# Mutating an antibody Fv against YajA

The target is the YajA protein from Pseudomonadota.

Target sequence: MKSKPTPEQVKAARIAAGLSLKEAADTFGYQLNSWQMKESAGKASRSLSIGEYEYLLLLANQHPEYKIVKK

Starting Fv, with heavy (HC) and light (LC) chains each numbered sequentially: VH: EVHLQQSGPELVKPGASVKMSCKTSGYDFLHNFIHWMKQSHGKSLEWIGGIVPKNNYITYNQKFKVRATLTVGRSSSTAYMDLRSLTSEDSAVYYCVRLNIVLPFAIDVWGAGTTVTVSS VL: DIVLTQSPGSLTVSLGQRATISCRASESLDEDGYIYLHWYQQKPGQSPKLLIYRVSNLAFGIPARFNGSGSGTDFALTINPVEADDVATYFCQQSIDLGSTFGGGTKLEIK

Folding the sequences together gives this model.
Amino acid sequence: MKSKPTPEQVKAARIAAGLSLKEAADTFGYQLNSWQMKESAGKASRSLSIGEYEYLLLLANQHPEYKIVKK
Amino acid sequence: EVHLQQSGPELVKPGASVKMSCKTSGYDFLHNFIHWMKQSHGKSLEWIGGIVPKNNYITYNQKFKVRATLTVGRSSSTAYMDLRSLTSEDSAVYYCVRLNIVLPFAIDVWGAGTTVTVSS
Amino acid sequence: DIVLTQSPGSLTVSLGQRATISCRASESLDEDGYIYLHWYQQKPGQSPKLLIYRVSNLAFGIPARFNGSGSGTDFALTINPVEADDVATYFCQQSIDLGSTFGGGTKLEIK
């Protein structure tokens, strides 16, 4: 079973996708500070969901099984 | 097949610079982290730094930051490391490697290495 | 920096025996259910190759006689049974962030 990503995994995947913090927040429908917390360790930290992380990996072309292409 | 083709051995004098290359094939060069490692003869590995070719995101080990420069040639799918002001302590094998962020952060592909010998 | 201390520095075993290599970290490598400890095999004259990732997961094509275990600060690589092809130096790596550190290596020899 897949696990939610750690903050470091979220950061690495965002960087691999070529997204700034603001671009990532906009892409996933978060406020900037909410996105920044997903890349920071903390007690109240709220990681990306498994599905959101899968999409981020697809944007980064890092997904182990699938890729996406633009229509 | 995924491959990292490293440039040939270098014999240089103290104070010189060397620029080594790592030509990649068989995978998505632009979106993957390329890291550089140093292995002194008979010793362990040290991380030098890493680069993501798509956006030139670069991170360095502080120990190497002053003397190392990481660049890429995107059209040639090639990564480069320029190491300056060499001393005998820089004699080592230098590897380019692919970092796999999903494992997470394990090195799943290694180049064959570039041997650098610094002699007086 | 997290220091990884491997022991022993070298190990000589007979074919068919069990070999156990230890890696001890200066800080816990457990973080919110993830453990960032990997193992590499470097045969003489070759570059390293990934053996085990995230403590106990075999990399592609690695035979089941390799086994990784541990948590916190104490980790082990076990090879059972040891075969002639296993002559190599073994390194552990921690990768809590994009930068990483490696253990000093353990050289495995066959007597």

All structures and mutation effects here are computational predictions, not measurements.

## Round 1: HC P104F/LC I96L

The HC P104F/LC I96L change is predicted to hurt binding badly. Originally, HC Pro104 in CDR-H3 rests against target Gln9, while LC Ile96 in CDR-L3 grazes target Glu8. The variant cannot be placed reliably, so its contacts offer no explanation. The starting Fv remains the working design.

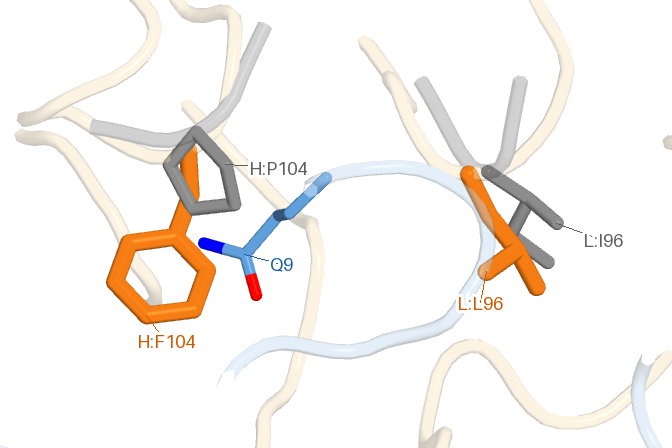
HC P104F/LC I96L overlaid on the earlier pose near target Gln9, with old side chains gray, new ones orange and target residues blue. Each close-up shows one of several predicted models, with close polar atoms joined by dashes; the text follows the consensus of the predictions, so the two can differ.

## Round 2: HC F105I/LC L98K

Predicted binding after HC F105I/LC L98K is weaker, and both mutations are dropped. HC Phe105 lies across Glu8, Gln9 and Ala12 on a target helix, where LC Leu98 just reaches Ala12. Isoleucine may cover this surface less well, but the new pose is uncertain and either mutation could be responsible.

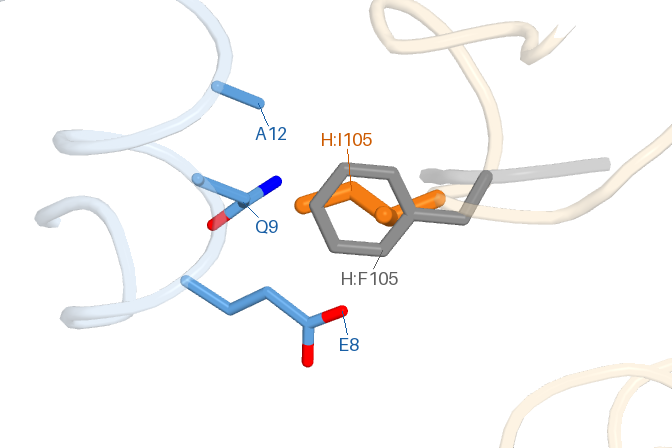
HC F105I beside target Glu8, Gln9 and Ala12.

## Round 3: HC D28W/LC E31N

Our model estimates that HC D28W/LC E31N leaves binding about the same, so neither is kept. In CDR-H1, HC Trp28 still touches target Asn61 but lacks aspartate's hydrogen bond to it. LC residue 31 shifts its glancing contact from target Ala41 to Thr6 and Glu8. HC His31 gains hydrogen bonds to the target backbone, perhaps compensating as HC Asn32 also loses its bond to target Gln62.

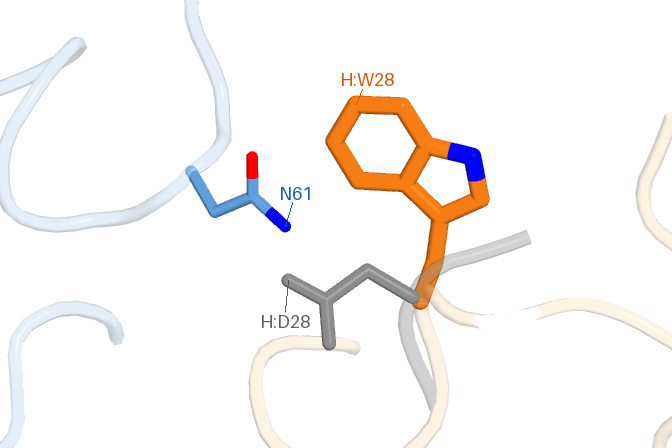
HC D28W beside target Asn61.

## Round 4: HC D28Q

The HC D28Q change is predicted to be roughly neutral and is not carried forward. Glutamine also touches target Asn61 without the hydrogen bond, while HC His31 gains a bond to the backbone of target Ala16. The aspartate's bond therefore looks replaceable.

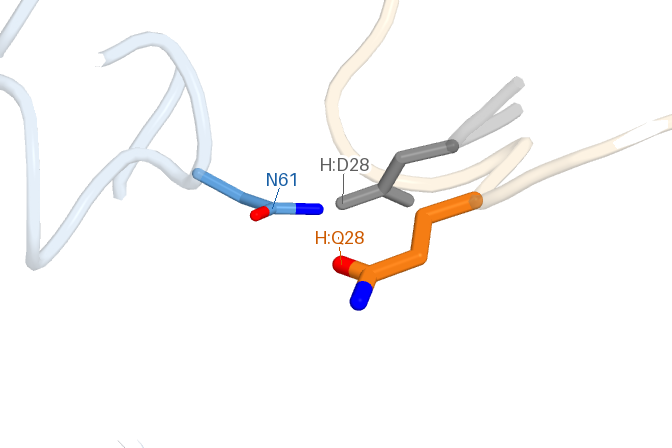
HC D28Q beside target Asn61.

## Round 5: LC D97F

Modelled binding after LC D97F is stronger, making this the working design. LC Asp97 in CDR-L3 has no consistent target contact, whereas phenylalanine settles against target Lys11, Ala12 and Ile15. The ring probably helps by burying a nonpolar patch formed by alanine, isoleucine and lysine's hydrocarbon stem. HC Phe33 also gains contact with target Ala16.

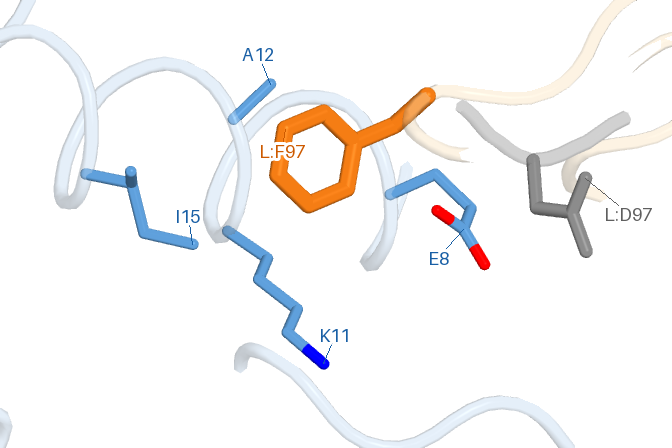
LC D97F with target Glu8, Lys11, Ala12 and Ile15.

## Round 6: HC N32R/P104Y

Our model estimates that HC N32R/P104Y greatly diminishes binding, so the pair is discarded. HC Arg32 touches target Gln62 but loses asparagine's hydrogen bond, and HC Ile101 trades contact with that residue for target Gln9. HC Tyr104 keeps proline's contact with target Gln9 and adds a hydrogen bond to Ser3. Two larger side chains may be hard to accommodate together.

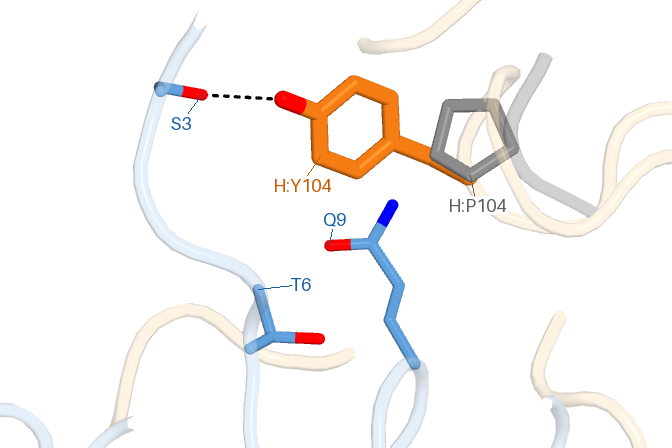
HC P104Y with target Ser3, Thr6 and Gln9.

## Round 7: HC P104Y

The HC P104Y change alone is predicted to hurt binding and is set aside. Tyrosine still meets target Gln9, but makes no bond to Ser3. Despite new backbone hydrogen bonds elsewhere, HC Asn32 loses its bond to target Gln62 and HC Ile101 leaves target Ala13. The milder drop suggests that HC N32R adds its own penalty in round 6.

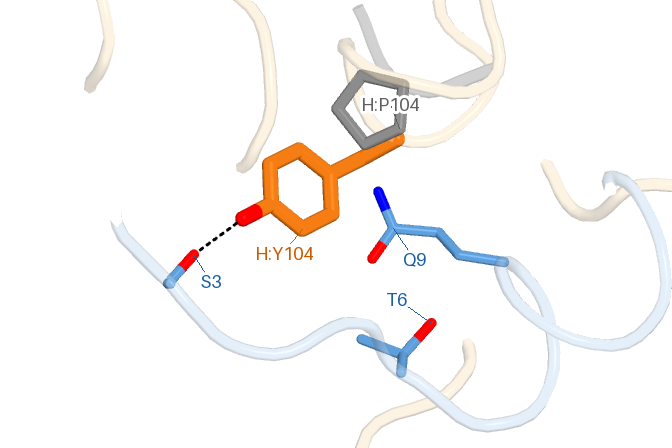
The single mutation HC P104Y near target Ser3, Thr6 and Gln9.

## Round 8: HC D28K/LC F97I

Computed binding after HC D28K/LC F97I is weaker, so the working design stands. HC Lys28 replaces the hydrogen bond to target Asn61 with simple contact. LC Ile97 touches target Glu8, Lys11 and Ala12 but misses Ile15. Since HC position 28 tolerates glutamine, losing the ring's reach is a plausible cause, although neither mutation is tested alone.

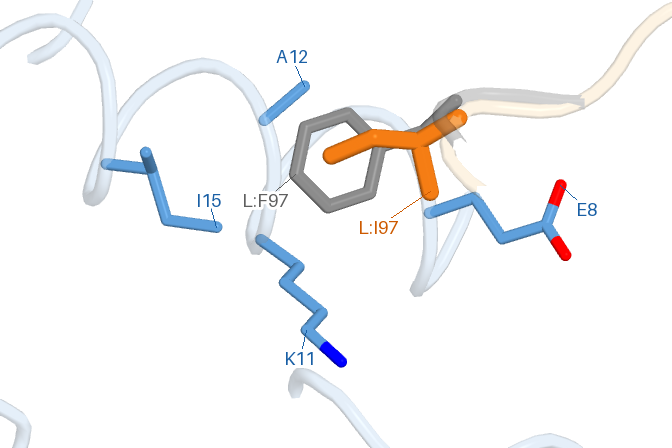
LC F97I with target Glu8, Lys11, Ala12 and Ile15.

## Round 9: HC P104F/LC F97D

Our model estimates that HC P104F/LC F97D diminishes binding, and neither is retained. HC Phe104 sits against target Gln9, as proline does. LC Asp97 forms a salt bridge with target Lys11 but gives up the ring's coverage of Ala12 and Ile15. The charge pair apparently cannot offset that loss together with any cost at HC position 104.

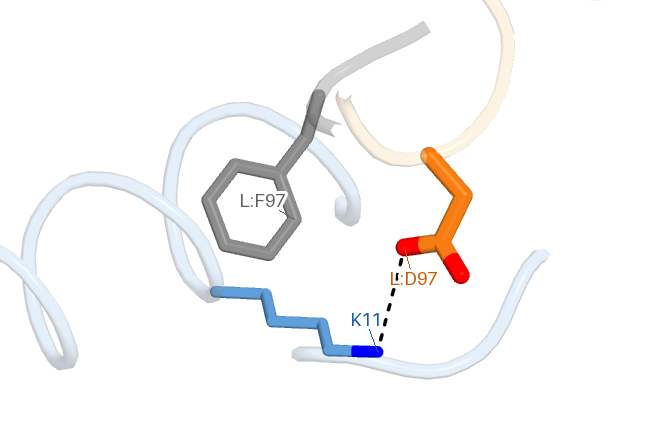
LC F97D near target Lys11, with the previous binder overlaid on the new pose.

## Round 10: HC P104Y/LC L98E

The HC P104Y/LC L98E change is predicted to help binding, and both mutations join the working design. LC Leu98 has no stable contact at this stage, but glutamate forms a salt bridge with target Lys11 while LC Phe97 is retained. HC Tyr104 hydrogen-bonds to target Ser3 and lies against Thr6 as well as Gln9.

Only LC L98E separates this variant from round 7, so the glutamate turns a predicted loss into a gain, plausibly through its charge pairing. Whether it needs the tyrosine is untested.

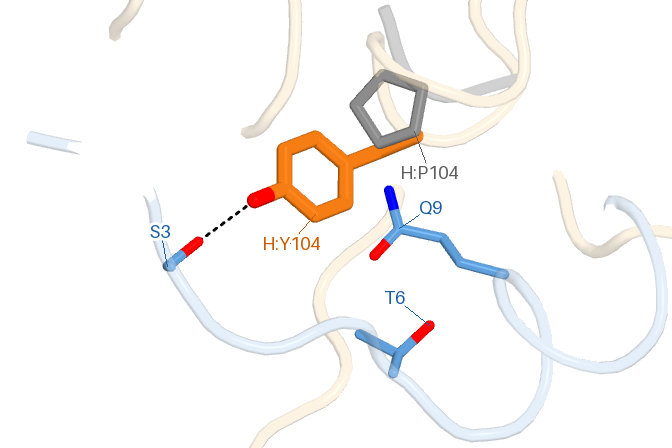
HC P104Y alongside target Ser3, Thr6 and Gln9.

## Round 11: HC I34M/N55V

Predicted binding after HC I34M/N55V is stronger, and both are carried forward. HC residue 34 has no persistent target contact before or after. In CDR-H2, HC Val55 loses asparagine's hydrogen bond to the backbone of target Ile15 and only brushes Ile15 and Gly18. LC Phe97 gains contact with target Glu8, but these small shifts do not clearly explain the improvement.

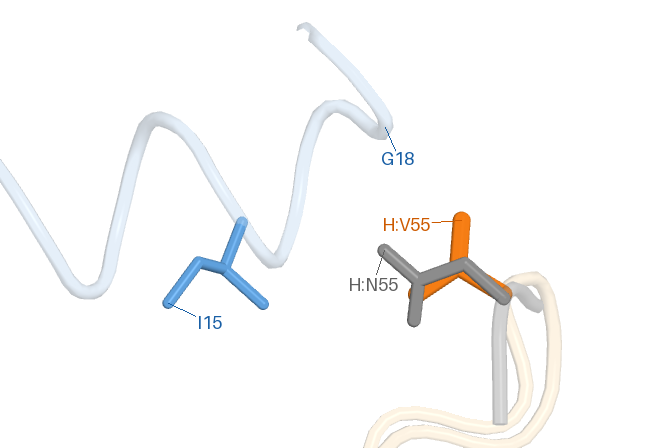
HC N55V near target Ile15 and Gly18.

## Round 12: HC V102S/F105H

Our model estimates that HC V102S/F105H sharply diminishes binding, so both are dropped. HC Ser102 exchanges valine's contact with target Leu57 for a hydrogen bond to the Gln62 backbone. HC His105 bonds to target Glu8 but no longer covers Gln9 and Ala12. HC Ile101 and Tyr104 also lose their bonds to target Gln9 and Ser3, respectively. The new polar contacts seem a poor substitute for nonpolar packing.

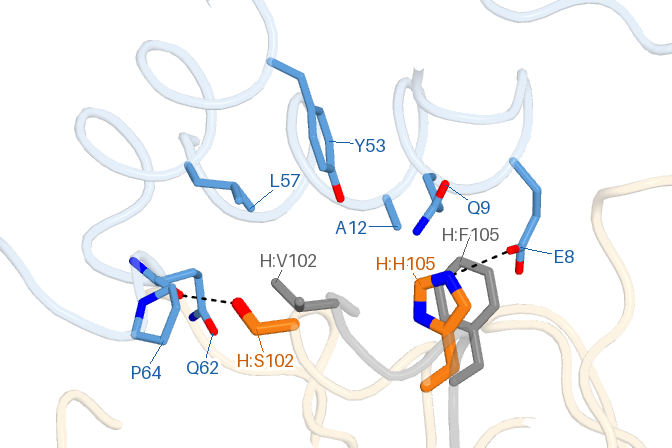
HC V102S/F105H with target Glu8, Gln9, Ala12, Leu57 and Gln62.

## Round 13: HC F105K

The HC F105K change is predicted to hurt binding severely and is discarded. Lysine makes a salt bridge with target Glu8, but the ring's broad contact with the helix disappears, along with the same neighboring hydrogen bonds as in round 12. This single mutation suggests that HC Phe105 both covers the helix and helps position CDR-H3.

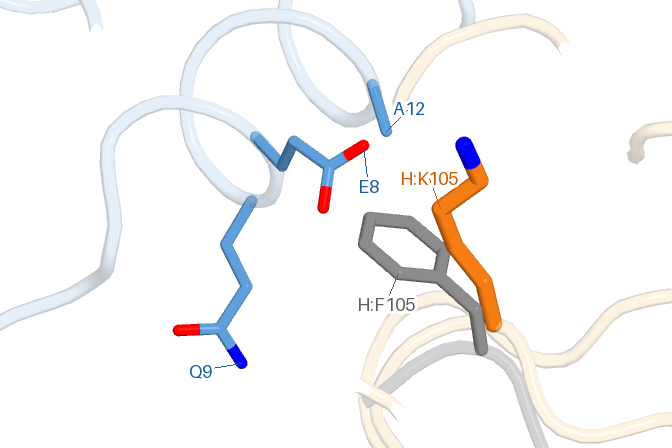
HC F105K beside target Glu8, Gln9 and Ala12.

## Round 14: HC V102Y/Y104N

Modelled binding after HC V102Y/Y104N is much weaker, leaving the working design unchanged. HC Tyr102 keeps contact with target Leu57 and adds Pro64. The shorter HC Asn104 loses target Ser3 and Thr6 and scarcely reaches Gln9, while LC Tyr36 loses its hydrogen bonds to target Thr6 and Glu8. Extra bulk at one position, lost reach at the other, or both could be responsible.

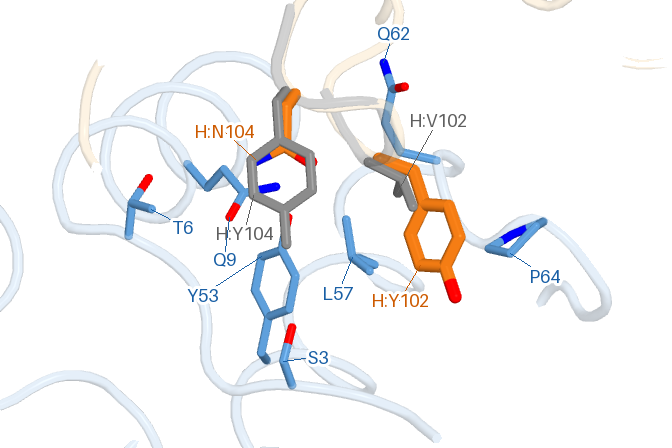
HC V102Y/Y104N with target Ser3, Thr6, Gln9, Leu57 and Pro64.

## Round 15: HC F33M/V102W

Our model estimates that HC F33M/V102W greatly diminishes binding, and neither is kept. HC Met33 loses phenylalanine's contacts with target Ala12 and Ile15. HC Trp102 spreads beyond target Leu57 to Tyr53 and Pro64, but HC Tyr104 and LC Tyr36 lose their bonds to target Ser3 and Glu8, respectively. Tryptophan may displace its neighbors, though its effect cannot be separated from methionine's.

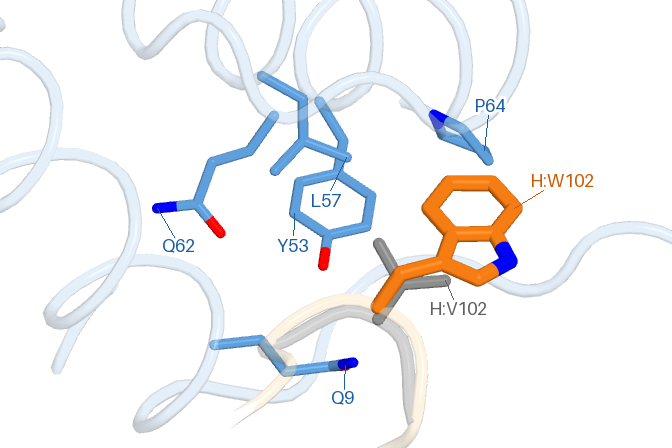
HC V102W with target Gln9, Tyr53, Leu57, Gln62 and Pro64.

## The final design and what YajA favors

The best design comes from round 11, carries HC I34M/N55V/P104Y and LC D97F/L98E, and is predicted to bind far better than the starting Fv.

Final sequence: VH: EVHLQQSGPELVKPGASVKMSCKTSGYDFLHNFMHWMKQSHGKSLEWIGGIVPKVNYITYNQKFKVRATLTVGRSSSTAYMDLRSLTSEDSAVYYCVRLNIVLYFAIDVWGAGTTVTVSS VL: DIVLTQSPGSLTVSLGQRATISCRASESLDEDGYIYLHWYQQKPGQSPKLLIYRVSNLAFGIPARFNGSGSGTDFALTINPVEADDVATYFCQQSIFEGSTFGGGTKLEIK

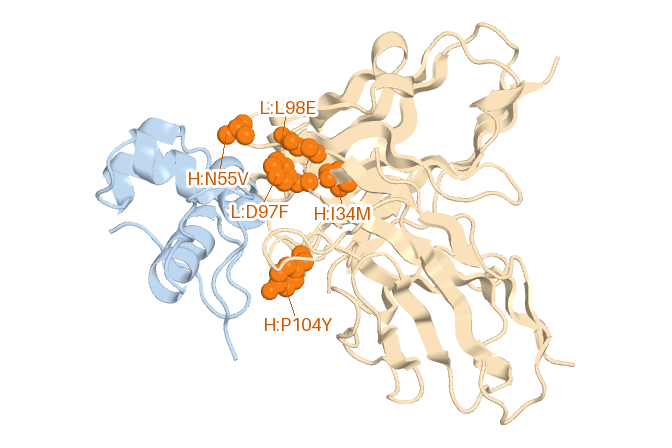
The final complex, with YajA pale blue, the Fv pale orange and side chains that differ from the start as orange spheres.

The predictions favor aromatic coverage of the target helix from Glu8 to Ile15. The evidence is clearest for HC Phe105 and LC Phe97, with HC Phe33 and Tyr57 sharing that surface. They also favor LC Glu98 opposite target Lys11, which adds a salt bridge without sacrificing a ring. HC Tyr104 reaches target Ser3 and Thr6, but is supported only alongside that glutamate.

Around this core, the modelled interface retains aliphatic HC Ile101 and Val102 against target Ala12 and Leu57, respectively, plus hydrogen bonds from HC Asn32 and LC Tyr36. HC position 28 appears more tolerant.

The predictions argue against trading the central rings for polar or charged side chains, even when a new bond forms, and against arginine at HC position 32. Serine or large aromatics at HC position 102 also look unfavorable, although they appear only in paired mutations.